Target, a DUF4352 domain-containing protein from Halobacillus: MKKFAIFMMLGLLLAACSNEEAEPEQKEASKDTLAVKPAKLSEREETIISHLGSGFERFFTIEGKIPEGEGLKTTIYVIEDGSEPEERFSSFTGEEGEEIYKKDLFSFHLGEMEEQTSVSVGTRGVRAGGAIQLPDSLTGYSFTGIEQVFNMEKGVSYYPAYMIAGKEDMLRVPGIEDARQMPEAVKEADYAIVFQLEWTDDETYEPSGT

Starting minibinder: MFDDVEVELDEDVARVYVPKVRAYARMKTPEGDGELDLELELLDDGVRVRLHFVYEDGELVAQEVEIRR

A model of the two together, with the target as the first chain:
Amino acid sequence: MKKFAIFMMLGLLLAACSNEEAEPEQKEASKDTLAVKPAKLSEREETIISHLGSGFERFFTIEGKIPEGEGLKTTIYVIEDGSEPEERFSSFTGEEGEEIYKKDLFSFHLGEMEEQTSVSVGTRGVRAGGAIQLPDSLTGYSFTGIEQVFNMEKGVSYYPAYMIAGKEDMLRVPGIEDARQMPEAVKEADYAIVFQLEWTDDETYEPSGT
Amino acid sequence: MFDDVEVELDEDVARVYVPKVRAYARMKTPEGDGELDLELELLDDGVRVRLHFVYEDGELVAQEVEIRR
């Protein structure tokens, strides 16, 4: 009586669990990703940028597919004296229909560090920006961007660039080894600006109700 | 080939639509003031629409629209 029930239950459990769940999910987790890497600018491009006398900038290339209804979101956080990150700016860009990125440029920019700094992000066909007020008394600034290729998965946050500032003339700026981690240096600095990048649904971007 | 710009302001968010492009942006300030700039390229022609907004009492108010070649 009990042995027959165990036999049938055991066979069903083994067959159901191992075959279908592992293979379809592994296949479905295939790498539809966006490859992001530091842009390799030509000598002419670098010259043009240097003639602008701009503050800090990092350019990246993006390669991959973004389905319709999805896009790229950038959020800029400020951290003061190791505070919780405070969002100061966010932007989203999406295109009608599926878009194929073939090494298109993507950029982060901070302007002159005075009473305020201009911030901007550039994506294909869009630039968005504003200004962030800076504390008095900051004297040293350091800007870092990731120097390795990284792959973005939808719904995952990445932190490919940041600026730290302080009252010291010399700031140590560790490199970015993992774009998925907010850099520890931003928690230790007197002031920091962090760029977050995310591949997401545009319908999930709503005004804060504010 | 341009001038088809739609702008929606929802308190602190600017939404801008041009043919084939959707863009959203917002700026948060502790004082509820500040400025927001958006520039969108119309398709492949390099025509740009620049939009400038100012915050008043924590809400965006459209200030000017500029079309550039």
């Amino acid at each position: 009586m009990k042995k027959f029930a165990i036999f049938m239950m055991l066979g069903l459990l083994l067959a159901a669990c191992s075959n279908e769940e592992a293979e379809p999910e592994q296949k479905e987790a295939s790498k539809d990703t966006l490859a992001v890497k530091p842009a390799k600018l030509s000598e002419r491009e670098e010259t043009i940028i240097s003639h602008l006398g701009s503050g800090f900038e990092r350019f990246f290339t993006i390669e991959g597919k973004i389905p319709e209804g999805e896009g790229l979101k950038t959020t800029i956080y400020v951290i003061e004296d190791g505070s919780e990150p405070e969002e100061r700016f966010s932007s989203f860009t999406g295109e009608e229909g599926e878009e194929i990125y073939k090494k298109d440029l993507f950029s982060f920019h901070l302007g002159e560090m005075e009473e305020q700094t201009s911030v901007s992000v550039g994506t294909r066909g869009v630039r968005a920006g504003g200004a962030i007020q800076l504390p008095d008394s900051l004297t040293g600034y350091s800007f870092t961007g990731i120097e390795q290729v990284f792959n973005m998965e939808k719904g995952v946050s990445y932190y490919p660039a940041y600026m730290i500032a302080g009252k010291e003339d010399m700031l140590r700026v560790p490199g970015i080894e993992d774009a998925r981690q907010m850099p520890e240096a931003v928690k230790e600095a007197d002031y920091a600006i962090v760029f977050q990048l995310e591949w997401t649904d545009d319908e999930t971007y709503e005004p804060s109700g504010t | 080939m341009f001038d088809d710009v739609e702008v929606e302001l929802d308190e602190d968010v600017a939404r801008v639509y041009v043919p084939k492009v959707r863009a959203y942006a917002r700026m948060k300030t502790p004082e509820g003031d500040g400025e927001l700039d958006l520039e969108l390229e119309l398709l492949d022609d390099g025509v740009r629409v620049r939009l400038h907004f100012v915050y008043e009492d924590g809400e965006l108010v459209a200030q000017e629209v500029e079309i550039r070649r």

Every structure and binding outcome here comes from computation, not from experiment.

## Trial 1

In the starting design, the first template, A23 rests against target V126, D37 pairs its backbone with target G129, and E11 has no steady contact. How do E11P, A23K and D37L change predicted affinity?

They lower it, and no reliable pose emerges. Lysine may be too long and polar for the spot beside target V126, but no change is tested separately.

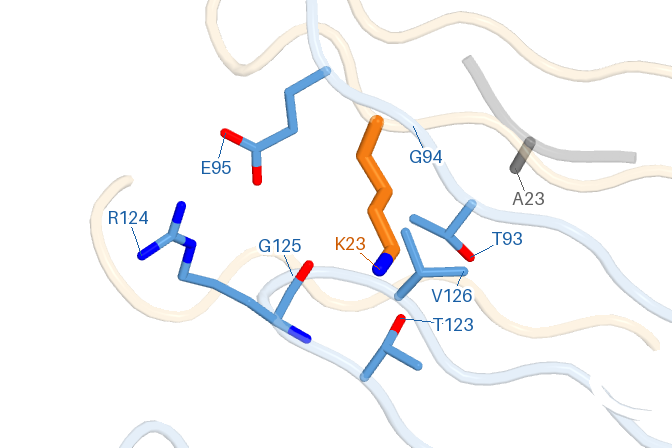
A23K laid onto the earlier design's pose near target T93 and V126, with the old side chain gray, the new one orange and target residues blue. In every panel, a dashed line is a polar contact in that particular model; the text counts only contacts that most of the models share.

## Trial 2

Binder A25 touches target F89 and S91, R26 bonds with target E87 and S90, E41 pairs with target G125, and E11 is free. Would one anticipate weaker predicted binding with E11G, A25V, R26E and E41S?

No; comparable binding is predicted, and the template stays. E26 faces the like charge of target E87, and S41 loses the backbone bond. New packing may compensate: V25 reaches target A128, and binder Y17 meets target Y205.

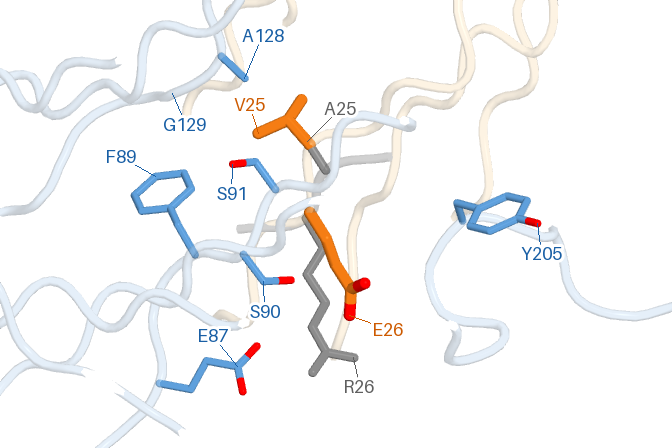
R26E and A25V near target E87, F89, S90 and A128.

## Trial 3

Binder L38 and L40 lie against target A128 and V126. E39 forms a salt bridge and backbone bond with target R127, while K20 pairs with target E96. Is predicted binding enhanced by K20L, L38R, E39N and L40D?

No, it is greatly diminished, and the binder cannot be placed with confidence. Charging both leucine sites while removing the salt bridge probably undermines this edge of the interface.

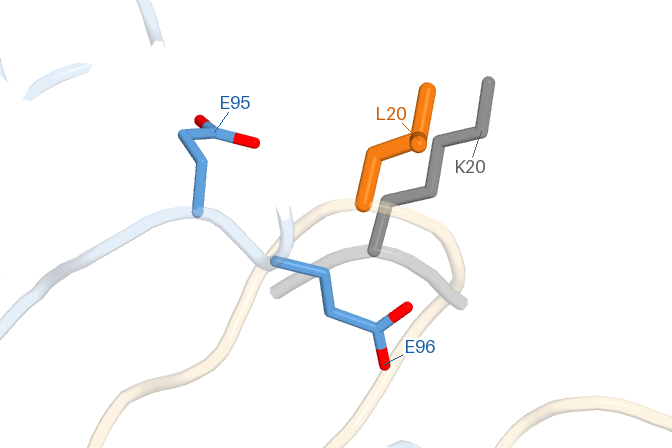
K20L beside target E95 and E96.

## Trial 4

Binder V13 touches target Y205, Y24 touches target F92 and Y205, and M27 nestles among target R88, F89, G130 and A131. True or false: V13Y, Y24W and M27P would boost predicted affinity?

False; it stays about level, and the template is retained. In a shifted pose, W24 spreads across target K73, S90, S91 and F92, and Y13 meets target E87 and P207. P27 only grazes the target, so the aromatic gains may offset the lost methionine packing.

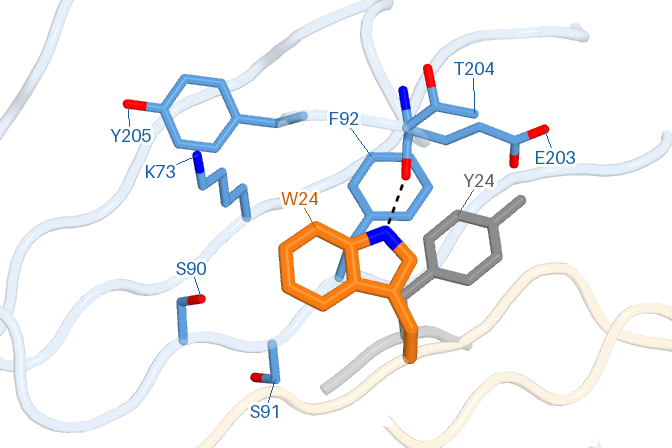
Y24W among target K73, S90, F92 and Y205.

## Trial 5

Binder M27 fills the space by target F89, R15 brushes target Y205 to P207, and E35 skims target G129 to A131. Do R15V, M27E and E35H raise predicted binding?

They don't; they probably lower it. E27 hydrogen-bonds to the backbone of target A131 but gives up the packing, while V15 and H35 make no lasting contact. A carboxylate seems a poor substitute for methionine on this largely nonpolar patch.

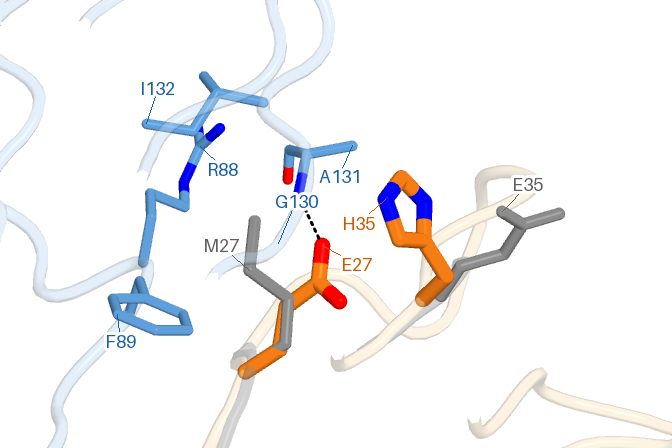
M27E and E35H near target F89, G130 and A131.

## Trial 6

Binder V21 lightly touches target T93 to E95 and V126, and L38 sits on target A128. Suppose someone swaps in V21K and L38H. Is that an upgrade for predicted binding?

Yes, a predicted upgrade, and this becomes the template. H38 packs against target F89 and hydrogen-bonds to the backbone of target G129. The pose shifts, so binder D37, E39 and E41 now pair with target A131, G129 and R127, two residues along from before. With K21 making only slight contact, histidine is the likelier cause, though neither change is isolated.

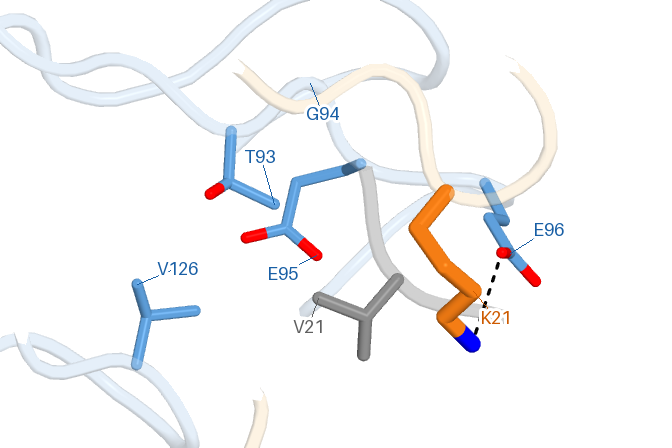
V21K near target T93, G94 and E95.

## Trial 7

Binder K28 and E39 form salt bridges with target E86 and R127, D37 pairs with target A131, and L40 covers target A128. How do K28H, D37S, E39R and L40V change predicted affinity?

They lower it sharply, leaving no dependable pose. A plausible reason is that the salt bridges are removed and R39 would bring a positive charge up to target R127.

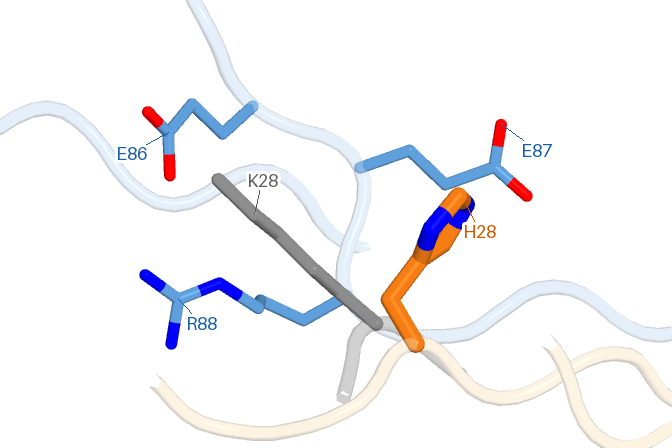
K28H beside target E86, E87 and R88.

## Trial 8

Binder E39 and E41 form salt bridges with target R127, R22 forms one with target E203, and K21 grazes target T93 and G94. Would one anticipate weaker predicted binding with K21Q, R22D, E39L and E41F?

Yes, much weaker binding is predicted, and no convincing complex forms. Target R127 would lose its acidic partners, and D22 would face an acidic region, either of which could contribute.

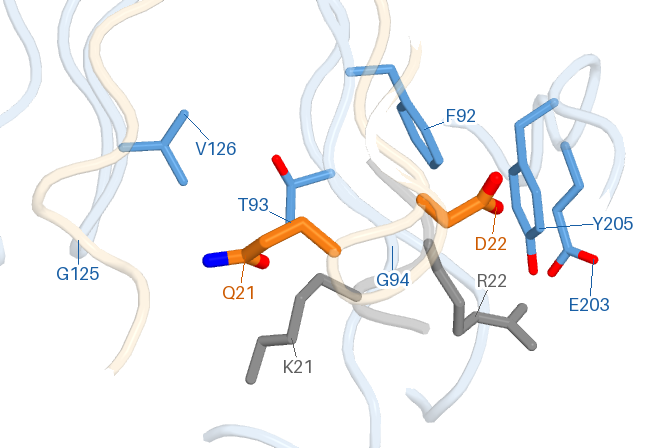
R22D and K21Q laid onto the earlier design's pose near target T93, G94 and E203.

## Trial 9

Binder M27 lies against target G130 and A131, while loop residue L43 pairs its backbone with target G125. Is predicted binding enhanced by M27L and L43P?

No, it is greatly diminished. L27 contacts target F89 instead, and P43 still touches target G125 but loses the hydrogen bond. Proline has no amide hydrogen to donate, and branched leucine may lack methionine's reach, so both could matter.

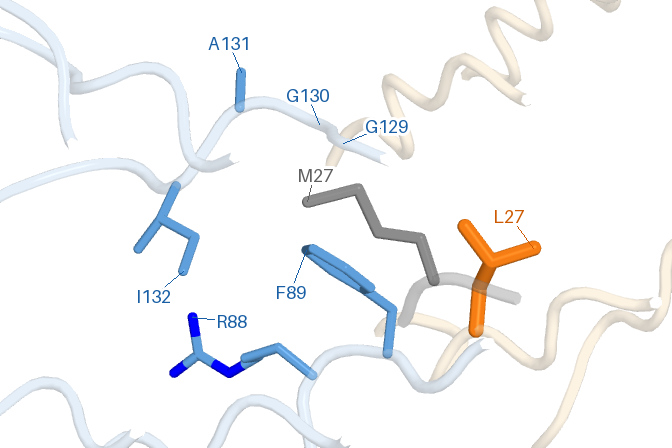
M27L near target F89, G130 and A131.

## Trial 10

Binder A25 touches target F89 and S91, R26 bonds with target E87 and S90, D37 pairs with target A131, and E6 is free. True or false: E6H, A25Y, R26F and D37I would boost predicted affinity?

False; it falls a long way. Y25 meets target S91 and A128, F26 meets target T204, Y205 and P207, and I37 keeps the backbone bond. This packing apparently cannot repay the loss of arginine's polar contacts and of binder M27's hold on target G130 and A131.

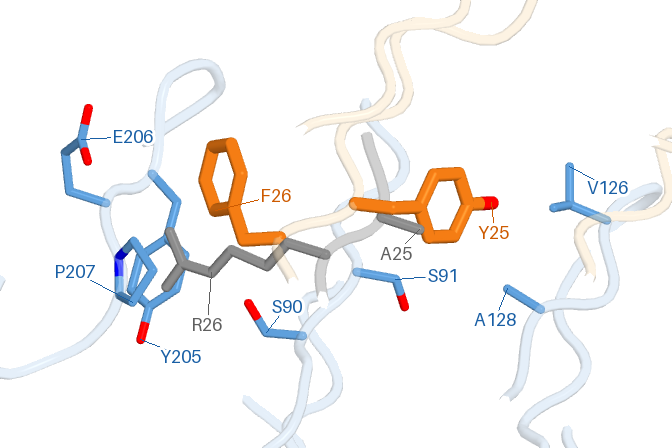
R26F and A25Y near target S91, A128, Y205 and P207.

## Trial 11

Neither binder D4, in a loop, nor E6, on the first strand, steadily touches the target. Do D4V and E6Y raise predicted binding?

They don't; they lower it. The new residues also lack steady contact, yet the pose shifts and binder R26 loses its salt bridge to target E87. The contacts do not explain how these changes act.

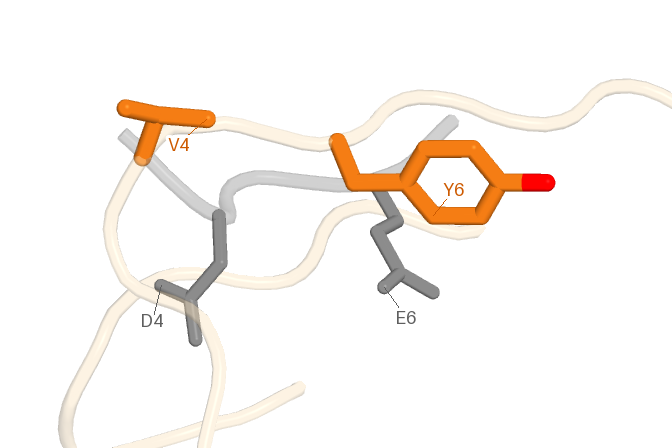
E6Y and D4V, with the old binder laid onto the new pose and no target residue near enough to draw.

## Trial 12

Binder R26 bonds with target E87 and S90, close to the like charge of target K73, while P19 is free. Would swapping in P19F and R26Y be an upgrade for predicted binding?

No, a predicted downgrade. The pose shifts, F19 brushes target E96, and Y26 lies against target T204 and Y205 while bonding to the backbone of target E203. As in trial 10, a ring here may be a poor trade for a charged side chain, although other changes accompany it both times.

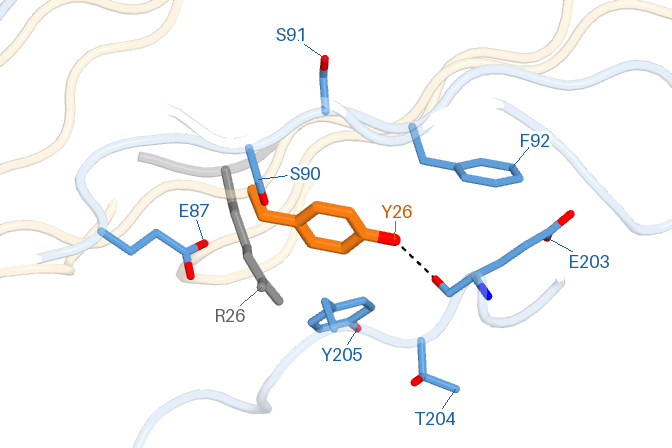
R26Y near target E87, S90, E203 and Y205.

## Trial 13

Binder R26 sits near both target E87 and K73, R48 lies close to the positive target R127, and V54 is free. How do R26E, R48L and V54T change predicted affinity?

They raise it, and all three enter the template. E26 keeps the bonds to target S90 despite facing target E87, L48 skims target R127, and binder Y17 gains a bond to the backbone of target Y205. Less repulsion near target R127 and K73 may explain the gain, but the credit cannot be divided.

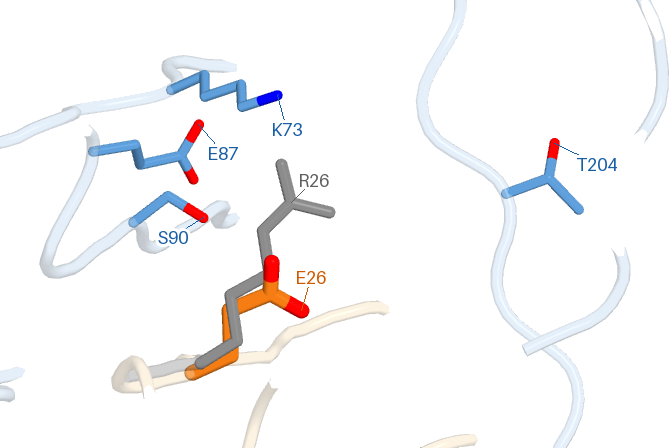
R26E among target K73, E87 and S90.

## Trial 14

Binder Y17 bonds to target Y205 and rests on it and target P207, while L43 contacts target G125 and V126. Would one anticipate weaker predicted binding with Y17K and L43F?

Yes, far weaker binding is predicted. F43 preserves leucine's contacts, whereas K17 finds no steady partner. Losing the tyrosine's grip therefore looks like the larger cost.

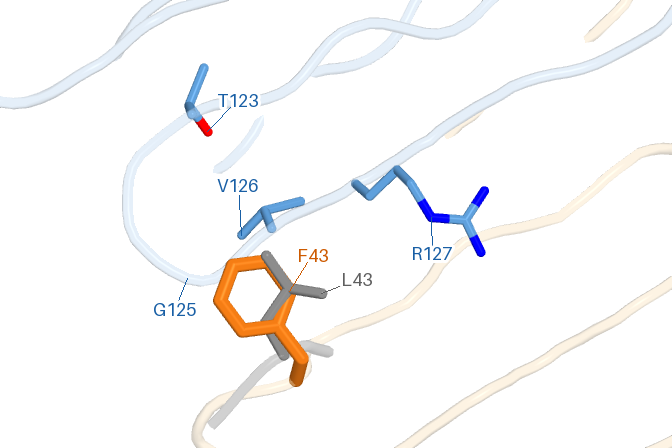
L43F near target G125, V126 and R127.

## Trial 15

Binder E8 hydrogen-bonds to target Y205 and S208, and R22 to target G69 and G94. D37 and L43 pair with target A131 and G125. Is predicted binding enhanced by E8D, R22Y, D37T and L43F?

No, it is severely diminished. The shorter D8 loses its bonds, and Y22 leaves target G69 to lie along target G94 to E96. T37 and F43 lose their backbone bonds, suggesting that the strand pairing loosens at both ends.

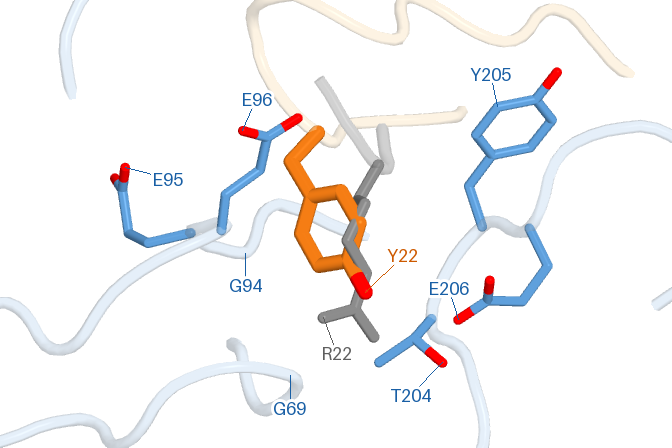
R22Y near target G69, G94, E95 and E96.

## Trial 16

Binder Y24 contacts target F92 and E203, E26 bonds to target S90 near target E87, D37 pairs with target A131, and V13 is free. True or false: V13F, Y24W, E26R and D37T would boost predicted affinity?

True, it goes up, and all four are kept. W24 covers target K73, S90, S91, F92 and Y205 and hydrogen-bonds to target D202. F13 touches target E87, R26 regains its salt bridge there, and T37 keeps the backbone bond. Tryptophan's broad face plausibly helps, now with binder M27 intact, unlike in trial 4.

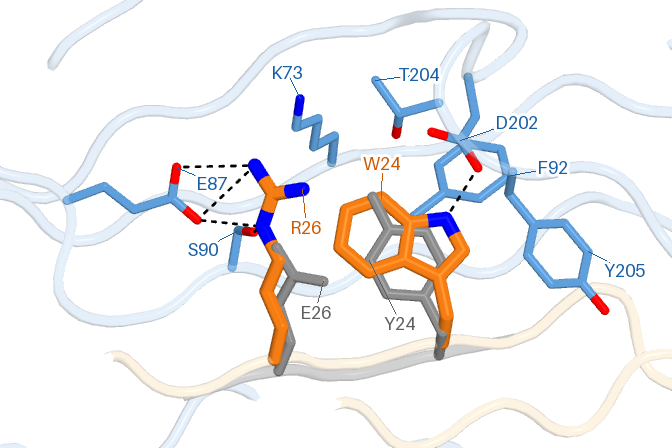
Y24W and E26R among target K73, E87, F92 and D202.

## What the predictions favor

The best design comes from trial 16 and is predicted to bind far better than the start. It carries V13F, V21K, Y24W, D37T, L38H, R48L and V54T.

Its sequence: MFDDVEVELDEDFARVYVPKKRAWARMKTPEGDGELTHELELLDDGVLVRLHFTYEDGELVAQEVEIRR

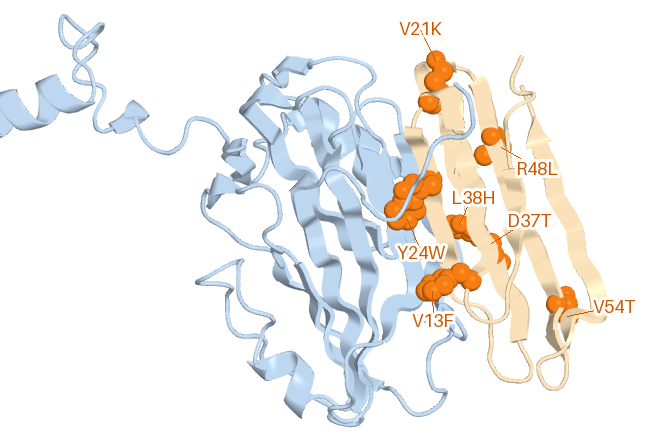
The final complex, with the target pale blue, the binder pale orange and side chains that differ from the start as orange spheres.

The predictions favor a binder that pairs its backbone with two target strands. Binder positions 22 to 28 run along target G94 to R88, and positions 37 to 43 along target A131 to G125.

Side-chain preferences are inferred from grouped changes. The favored binder has a broad aromatic at 24 over target F92, methionine at 27 and histidine at 38 by target F89, and tyrosine at 17 against target Y205. It offers glutamates at 39 and 41 to target R127, a neutral residue at nearby 48, and basic residues at 21 and 22 for the target's acidic loops. Position 26 accepts arginine or glutamate, both able to bond with target S90.

The predictions disfavor variants with rings at binder position 26, proline at 43, lysine at 17 or 23, or glutamate or leucine at 27, as well as those that give up binder R22 or the acids facing target R127.